# Substitutions in a nanobody designed against a DUF4468 domain

The target was a DUF4468 domain-containing protein from Flavobacteriaceae, with the sequence: MNKIFILFSLVSVLTFGQENYNFQIVNNQLEWQYVYETEMTKSEIEGLLKSNGIFKNLSINENLITGNIENISADYKGAGKTLMGTSFYVLNSTINGFFMFEFKDGKYRISLNGINLRTTNESSYGVISIASANAINPLSAYVIKNSKLRNVFLSNGDAKIYNHTFYTLFDFSKYQIKTTDW

The starting binder was a nanobody (VHH) of 125 residues: QVQLVESGGGSVQAGGSLRLSCAASGNSLIVYVMGWFRQGPGKEREGVASILRSTGITYYTDSVKGRFTISQDNAKNTIYLQMNSLKPEDTAMYFCAGRFVRPSPDGGLVESLYWGRGTQVTVSS

Structure prediction before any mutation:
């Protein structure tokens, strides 16, 4: 039973990668998940997580590492998008999230949930507030309707921007590993 | 109604300069990004430069970097495109565009893209 479930989970991740940009809904909550192949050891990645200021509030256990990302800017340029082609809520926010890191020999899985957007700039339409500076709203409020990912999110480039941002953030092969010999 | 009105187009010799302006009027809408697009003879419309109005962050297509500068005057609801070292390949109809957001009746946000009528830029060799 567990072996069948594991295989089913791996197929689901591979099947939905580009179409859903690695987003899924688990227990009515938004999750971004990706499995990286790596030549890095678990110890090297742990050292990177501990020494890098991007990854905060680490809790390190034998089977699981958790932590937070905070104040991340969506990299629309890296995703091949322009200012004009990027939605207001993407441009006018920074990203916070809770990640889970799981290592197996030769690969690691990142599960990012609790994805929240902090509004950076006040905006109003007449007397109606459209955005309040420093307000926090879950990403799911913009991208889920009726327990499904909105088609517009998947097709207008917004999902591509977030997928690129998270994929690049957790691709540990691009980070310099600080040496313990100082 | 929202209108985007371009000005400053014209003809110049290669190596010359022009300054385009785009004024937004009819402002019951929030214009959070403004920019310039161009369409040359027989070509698709392409992005040239844009600016995020709240922060002043800019974007430029590679072919104009170092030669063109986008700027804004928020008090006048106006953006500018300073075009220096013009080349014959810069010949195009230049369009101002603005991306607007407004509340919907259902409590969400609606985004719209508005275009100006365009202004012709012709660069002779």
């Amino acid at each position: 039973m567990n072996k069948i479930f594991i295989l089913f989970s791996l197929v689901s991740v591979l099947t939905f990668g580009q179409e859903n940009y690695n987003f899924q809904i688990v227990n009515n909550q938004l999750e971004w998940q990706y499995v990286y192949e790596t030549e890095m050891t678990k110890s090297e990645i742990e050292g990177l997580l501990k020494s890098n200021g991007i990854f905060k509030n680490l809790s390190i256990n034998e089977n699981l590492i958790t932590g937070n990302i905070e104040n991340i800017s969506a990299d629309y340029k890296g995703a091949g998008k322009t200012l004009m082609g990027t939605s207001f809520y993407v441009l006018n926010s920074t990203i916070n999230g809770f990640f889970m890191f799981e290592f197996k020999d030769g690969k690691y899985r990142i599960s990012l949930n609790g994805i929240n957007l902090r509004t950076t700039n006040e905006s109003s339409y007449g007397v109606i507030s459209i955005a309040s500076a420093n307000a926090i709203n879950p990403l799911s409020a913009y991208v889920i309707k009726n327990s499904k990912l909105r088609n517009v999110f998947l097709s207008n480039g917004d999902a591509k921007i977030y997928n690129h941002t998270f994929y690049t953030l957790f691709d540990f092969s691009k980070y310099q590993i600080k040496t313990t010999d100082w | 109604q929202v209108q985007l009105v371009e000005s400053g187009g014209g003809s110049v010799q290669a190596g010359g300069s022009l300054r385009l302006s785009c004024a937004a009027s009819g402002n019951s809408l929030i214009v959070y990004v403004m920019g310039w697009f161009r369409q040359g003879p027989g070509k698709e419309r392409e992005g040239v430069a844009s600016i995020l109005r709240s922060t002043g962050i800019t974007y430029y297509t590679d072919s104009v970097k170092g030669r063109f500068t986008i700027s804004q005057d928020n008090a006048k609801n106006t953006i500018y495109l300073q075009m220096n070292s013009l080349k014959p390949e810069d010949t195009a109809m230049y369009f101002c565009a603005g991306r607007f957001v407004r509340p919907s009746p259902d409590g969400g946000l609606v985004e719209s893209l508005y275009w100006g009528r365009g202004t012709q830029v012709t660069v002779s060799s």

The site comprised a target loop running from L83 to S87, the helical residues F88 and L91, and a neighbouring strand surface bearing Y125, I128 and I130. Residues are numbered sequentially along each chain, without an antibody numbering scheme. All structures and effects on binding described here were computed, not measured. Each round altered the best design so far, termed the template, and was compared with it.

## CDR1 and CDR3 at the target's strands

The first round introduced S28G in CDR1, where the serine only grazed target Y125. Predicted binding was on par with that of the template, which was retained. Glycine made the same marginal contact, suggesting that the serine side chain contributed little.

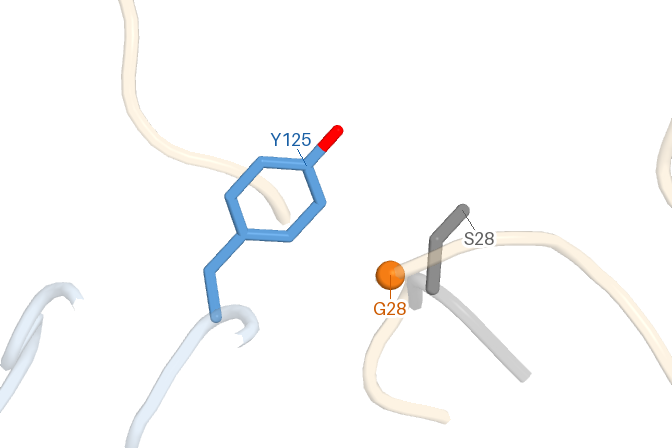
Close-up of S28G near target Y125, with the old side chain in gray, the new one in orange and target residues in blue. The close-ups each come from a single predicted structure, whose polar contacts are dashed; the text counts only contacts that most of the models share.

P103Y replaced a CDR3 proline that lay against target Y125, I128 and I130. The substitution was predicted to weaken the interaction, and the variant could not be placed reliably on the target. The phenolic ring may have been too large for the space the proline occupied.

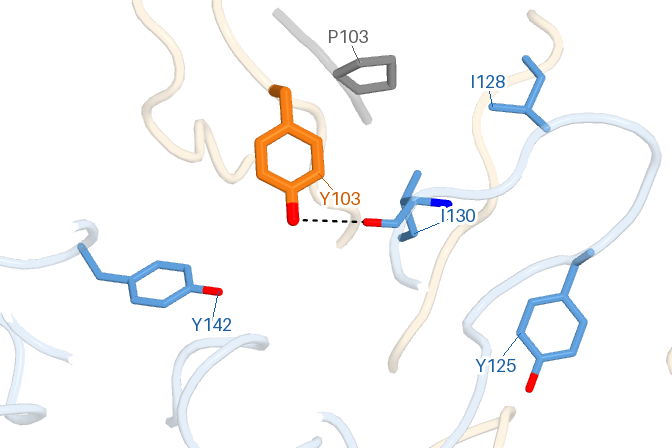
P103Y with target Y125, I128, I130 and Y142.

P103F presented an aromatic ring without a hydroxyl to the same residues. Its computed effect on binding was negative, and the binding mode was again uncertain. This pointed to the size or shape of the ring, more than its polarity, as the difficulty.

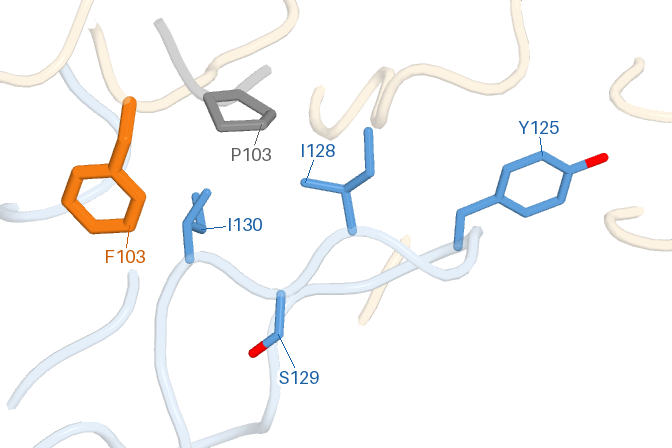
P103F with target Y125, I128, S129 and I130.

## Contacts with the target's loop

The next round combined S28H/Y32K/Y59F. Binder S28 brushed target Y125, and Y59 in CDR2 rested on T82. Binder Y32 packed against S87, F88 and L91 and hydrogen-bonded to the backbone of T86 and F88. With these substitutions, predicted binding was greatly reduced, and no dependable pose emerged. Placing a charged lysine against F88 and L91 was a plausible cause, although its effect could not be separated from the others.

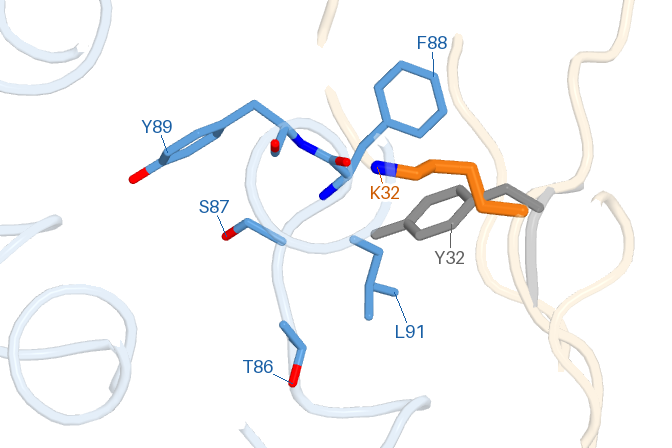
Y32K, laid onto the template's pose, with target T86, S87, F88, Y89 and L91.

G98L added a side chain at the base of CDR3, where the glycine made only slight contact with target M84. Association with the target was expected to weaken severely, and the model found no convincing arrangement of the complex. Leucine may have crowded M84 or disturbed the binder's own packing beneath CDR3.

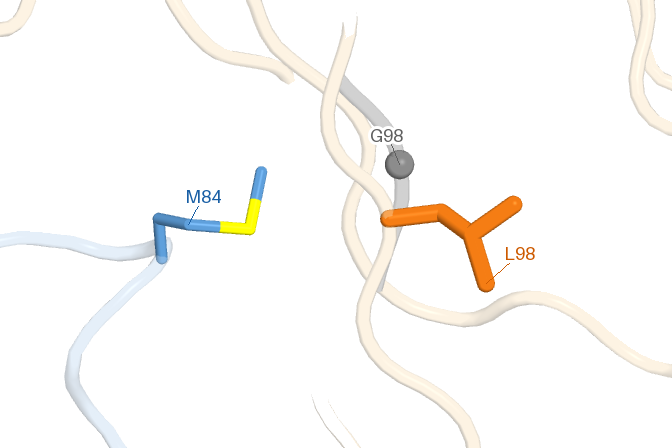
G98L with target M84.

## The surface around Y125, I128 and I130

P103A removed the proline ring that contacted target Y125, I128 and I130. Modelled binding was about the same as that of the template, which remained unchanged. Alanine kept only a glancing contact with I130, so neither the proline's rigidity nor its packing appeared essential.

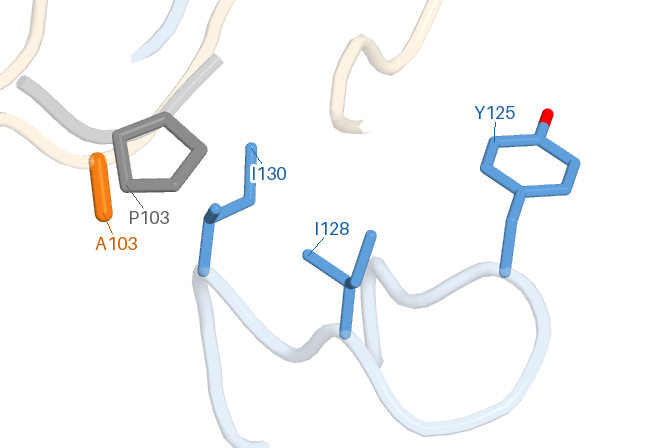
P103A with target Y125, I128 and I130.

L29S exchanged a CDR1 leucine that packed on target Y125 for a small polar residue. The interaction was predicted to become stronger, and the variant became the template. Serine still lay against Y125, so the contacts did not explain the gain; a smaller side chain may have let CDR1 settle more comfortably.

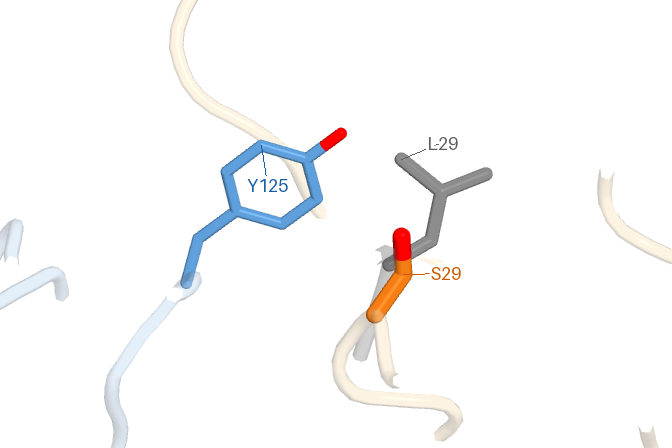
L29S with target Y125.

P103L was made in this background, where the proline touched target Y125 and I128. Its computed effect was positive, and it was carried forward with L29S. Leucine packed on I128, while the backbone of binder S28 gained a hydrogen bond to Y125 and binder I30 gained contacts with S123 and I130. Binder V101 and L109 lost their contacts with I130. A branched aliphatic side chain perhaps suited this isoleucine-rich surface by offering more than alanine without the rigid bulk of an aromatic ring.

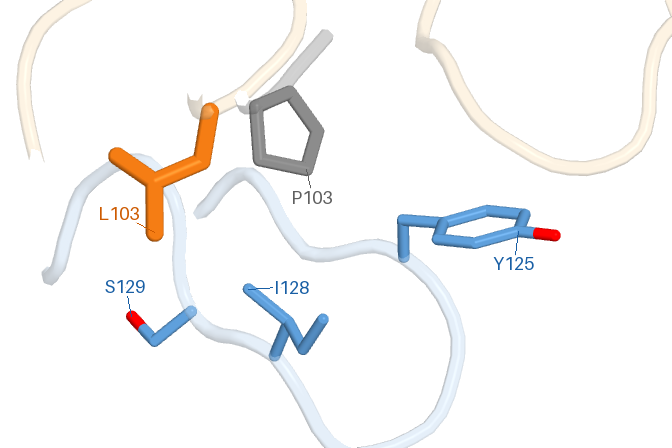
P103L with target Y125, I128 and S129.

## The segment from L83 to L91

V33F enlarged a CDR1 valine that sat against target L83 and M84. Predicted binding was sharply reduced, and the variant had no well-defined position on the target. Although both neighbours were hydrophobic, the space beside them was probably too tight for a phenyl ring.

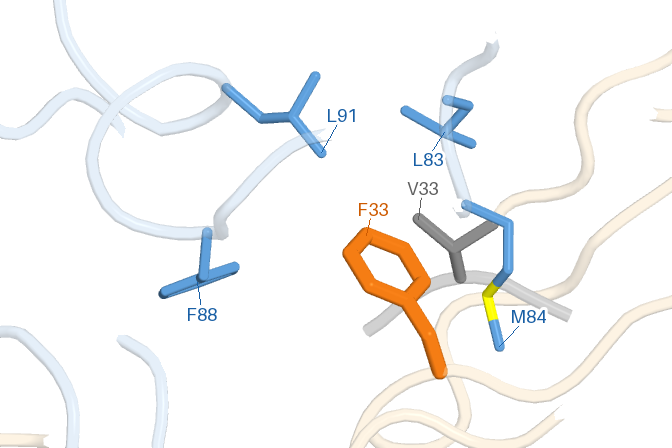
V33F with target L83, M84, F88 and L91.

The following round introduced Y32F/S104G/E111D. Binder Y32 hydrogen-bonded to the backbone of target T86 and F88 and packed on S87, F88 and L91. In CDR3, S104 had no consistent target contact, whereas E111 lay against S87 and F88 and hydrogen-bonded to the F88 backbone. Binding was expected to strengthen, and all three substitutions entered the template.

F32 preserved the ring's packing without the hydrogen bonds, D111 kept only the bond to F88, and G104 still made no steady contact. Binder L103 moved from I128 to I130, V101 regained I130, and L109 gained contact with F88. The gain may have reflected this hydrophobic repacking and could not be assigned to any one substitution, but the tyrosine hydroxyl was evidently dispensable in this combination.

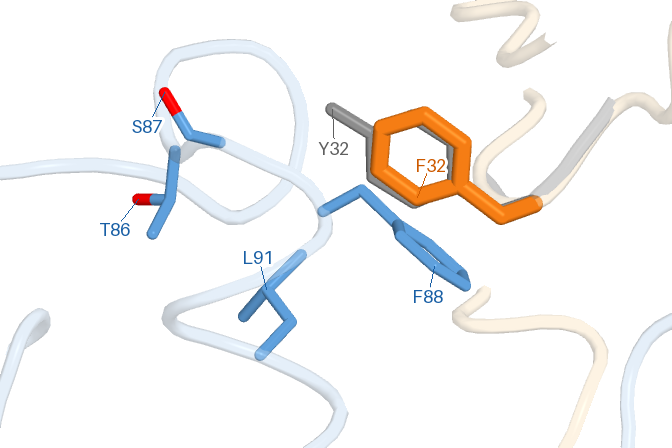
Y32F with target T86, S87, F88 and L91.

V33I/I57V/R99K comprised three conservative changes. Binder V33 packed on target L83 and M84, I57 in CDR2 lightly touched Y76 and L83, and R99 in CDR3 lay along M84 and hydrogen-bonded to its backbone. Predicted binding was worse than that of the template, so the set was discarded.

Each new residue kept its predecessor's contacts, and K99 added a hydrogen bond to the T86 backbone, but the binder shifted. Binder F32 reached Y125 and Y59 met T82 and L83, while S28 lost its packing on Y125 and I30 lost S123 and I130. Poorer seating of CDR1 on the strands may have outweighed the new contacts, although the substitution responsible was not isolated.

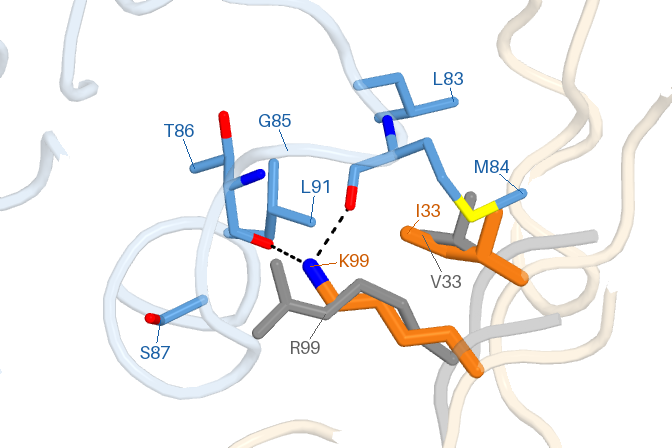
R99K and V33I with target L83, M84, G85, T86, S87 and L91.

## The rim and the polar contacts

R53I replaced a CDR2 arginine that had no persistent contact with the target. The predicted interaction was neither stronger nor weaker, and the template was kept. Isoleucine likewise stayed clear of the target, which probably explained why losing the charge mattered so little.

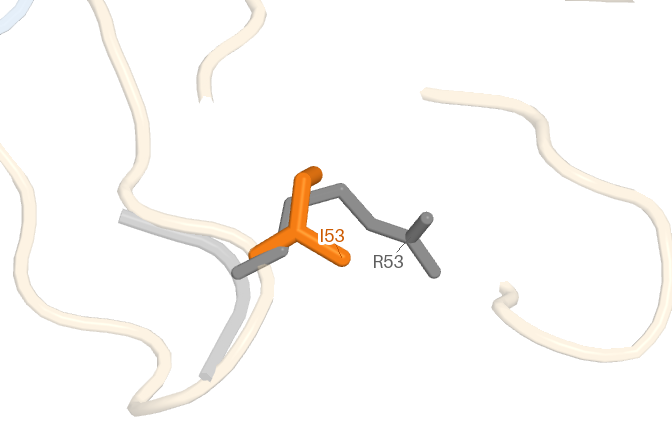
R53I, with no target residue close enough to be drawn.

D111V removed the carboxylate that hydrogen-bonded to the backbone of target F88. The computed effect on binding was strongly negative, and no trustworthy pose was obtained. Glutamate and aspartate had both made this bond, which a valine side chain cannot, suggesting that the position needed a hydrogen-bond acceptor.

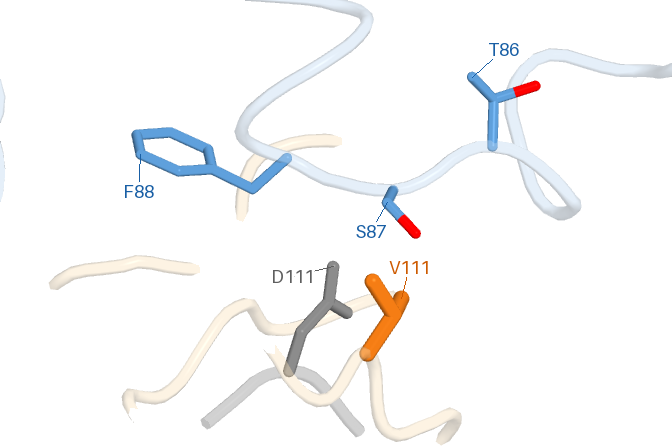
D111V, laid onto the template's pose, with target T86, S87 and F88.

R99W replaced the arginine that both packed on target M84 and hydrogen-bonded to its backbone. Modelled binding was much reduced, and the binder's placement became uncertain. Arginine and lysine could each reach the backbone with a flexible, positively charged side chain, whereas the broad, rigid indole probably could not fit in the same way.

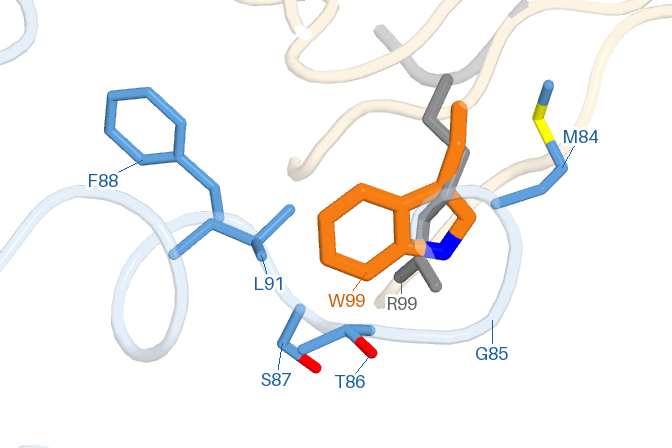
R99W, laid onto the template's pose, with target M84, G85, T86, S87, F88 and L91.

S29I placed a branched hydrophobic residue where the serine now only skimmed target Y125. Binding was expected to weaken greatly, and the substitution was not adopted. Isoleucine touched Y125 just as lightly, leaving the loss unexplained by contacts. Together with L29S, the result suggested that CDR1 accommodated a small polar residue here better than a bulky aliphatic one.

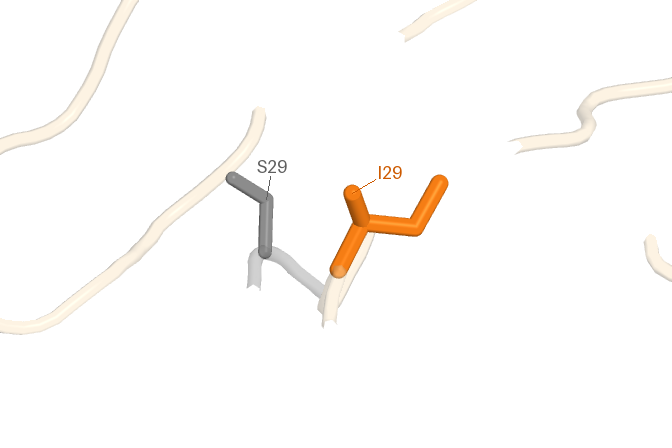
S29I, with no target residue close enough to be drawn.

## Requirements of the site

The best design carried L29S/Y32F/P103L/S104G/E111D. It had a confidently modelled interface and far better predicted binding than the starting nanobody. Its sequence was: QVQLVESGGGSVQAGGSLRLSCAASGNSSIVFVMGWFRQGPGKEREGVASILRSTGITYYTDSVKGRFTISQDNAKNTIYLQMNSLKPEDTAMYFCAGRFVRLGPDGGLVDSLYWGRGTQVTVSS

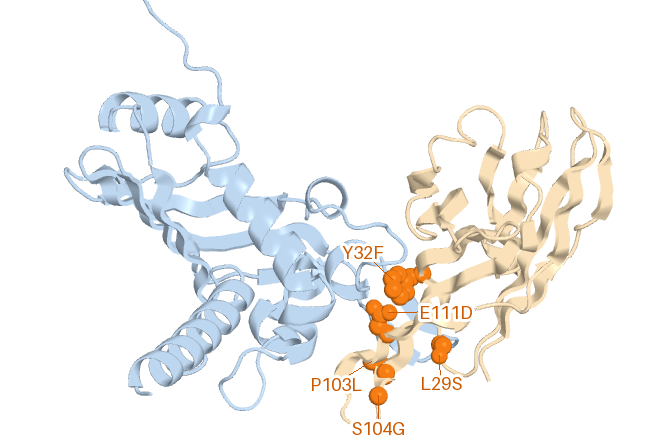
The final complex, with the target in pale blue, the binder in pale orange and the side chains that differ from the start as orange spheres.

In this model, target M84 was surrounded by binder V33, F37, A97, R99 and L113, and target F88 by F32, V101 and L109. Binder I30, V101 and L103 covered I130, while G26, S28 and I30 engaged Y125. From CDR2, L52 packed on L83 and S54 hydrogen-bonded to N121.

The predictions favored hydrophobic packing of closely matched size: an aromatic ring at binder position 32, a compact valine at 33, glycine at 98 and leucine at 103. They also favored polar contacts with the target's backbone, from arginine at 99 to M84 and from an acidic residue at 111 to F88, together with a small serine at 29. Glycine at 28 and isoleucine at 53 made little difference. The changes to avoid, by these predictions, were aromatic rings at 33, 99 or 103, bulky aliphatic side chains at 29 or 98, and loss of the hydrogen-bond acceptor at 111.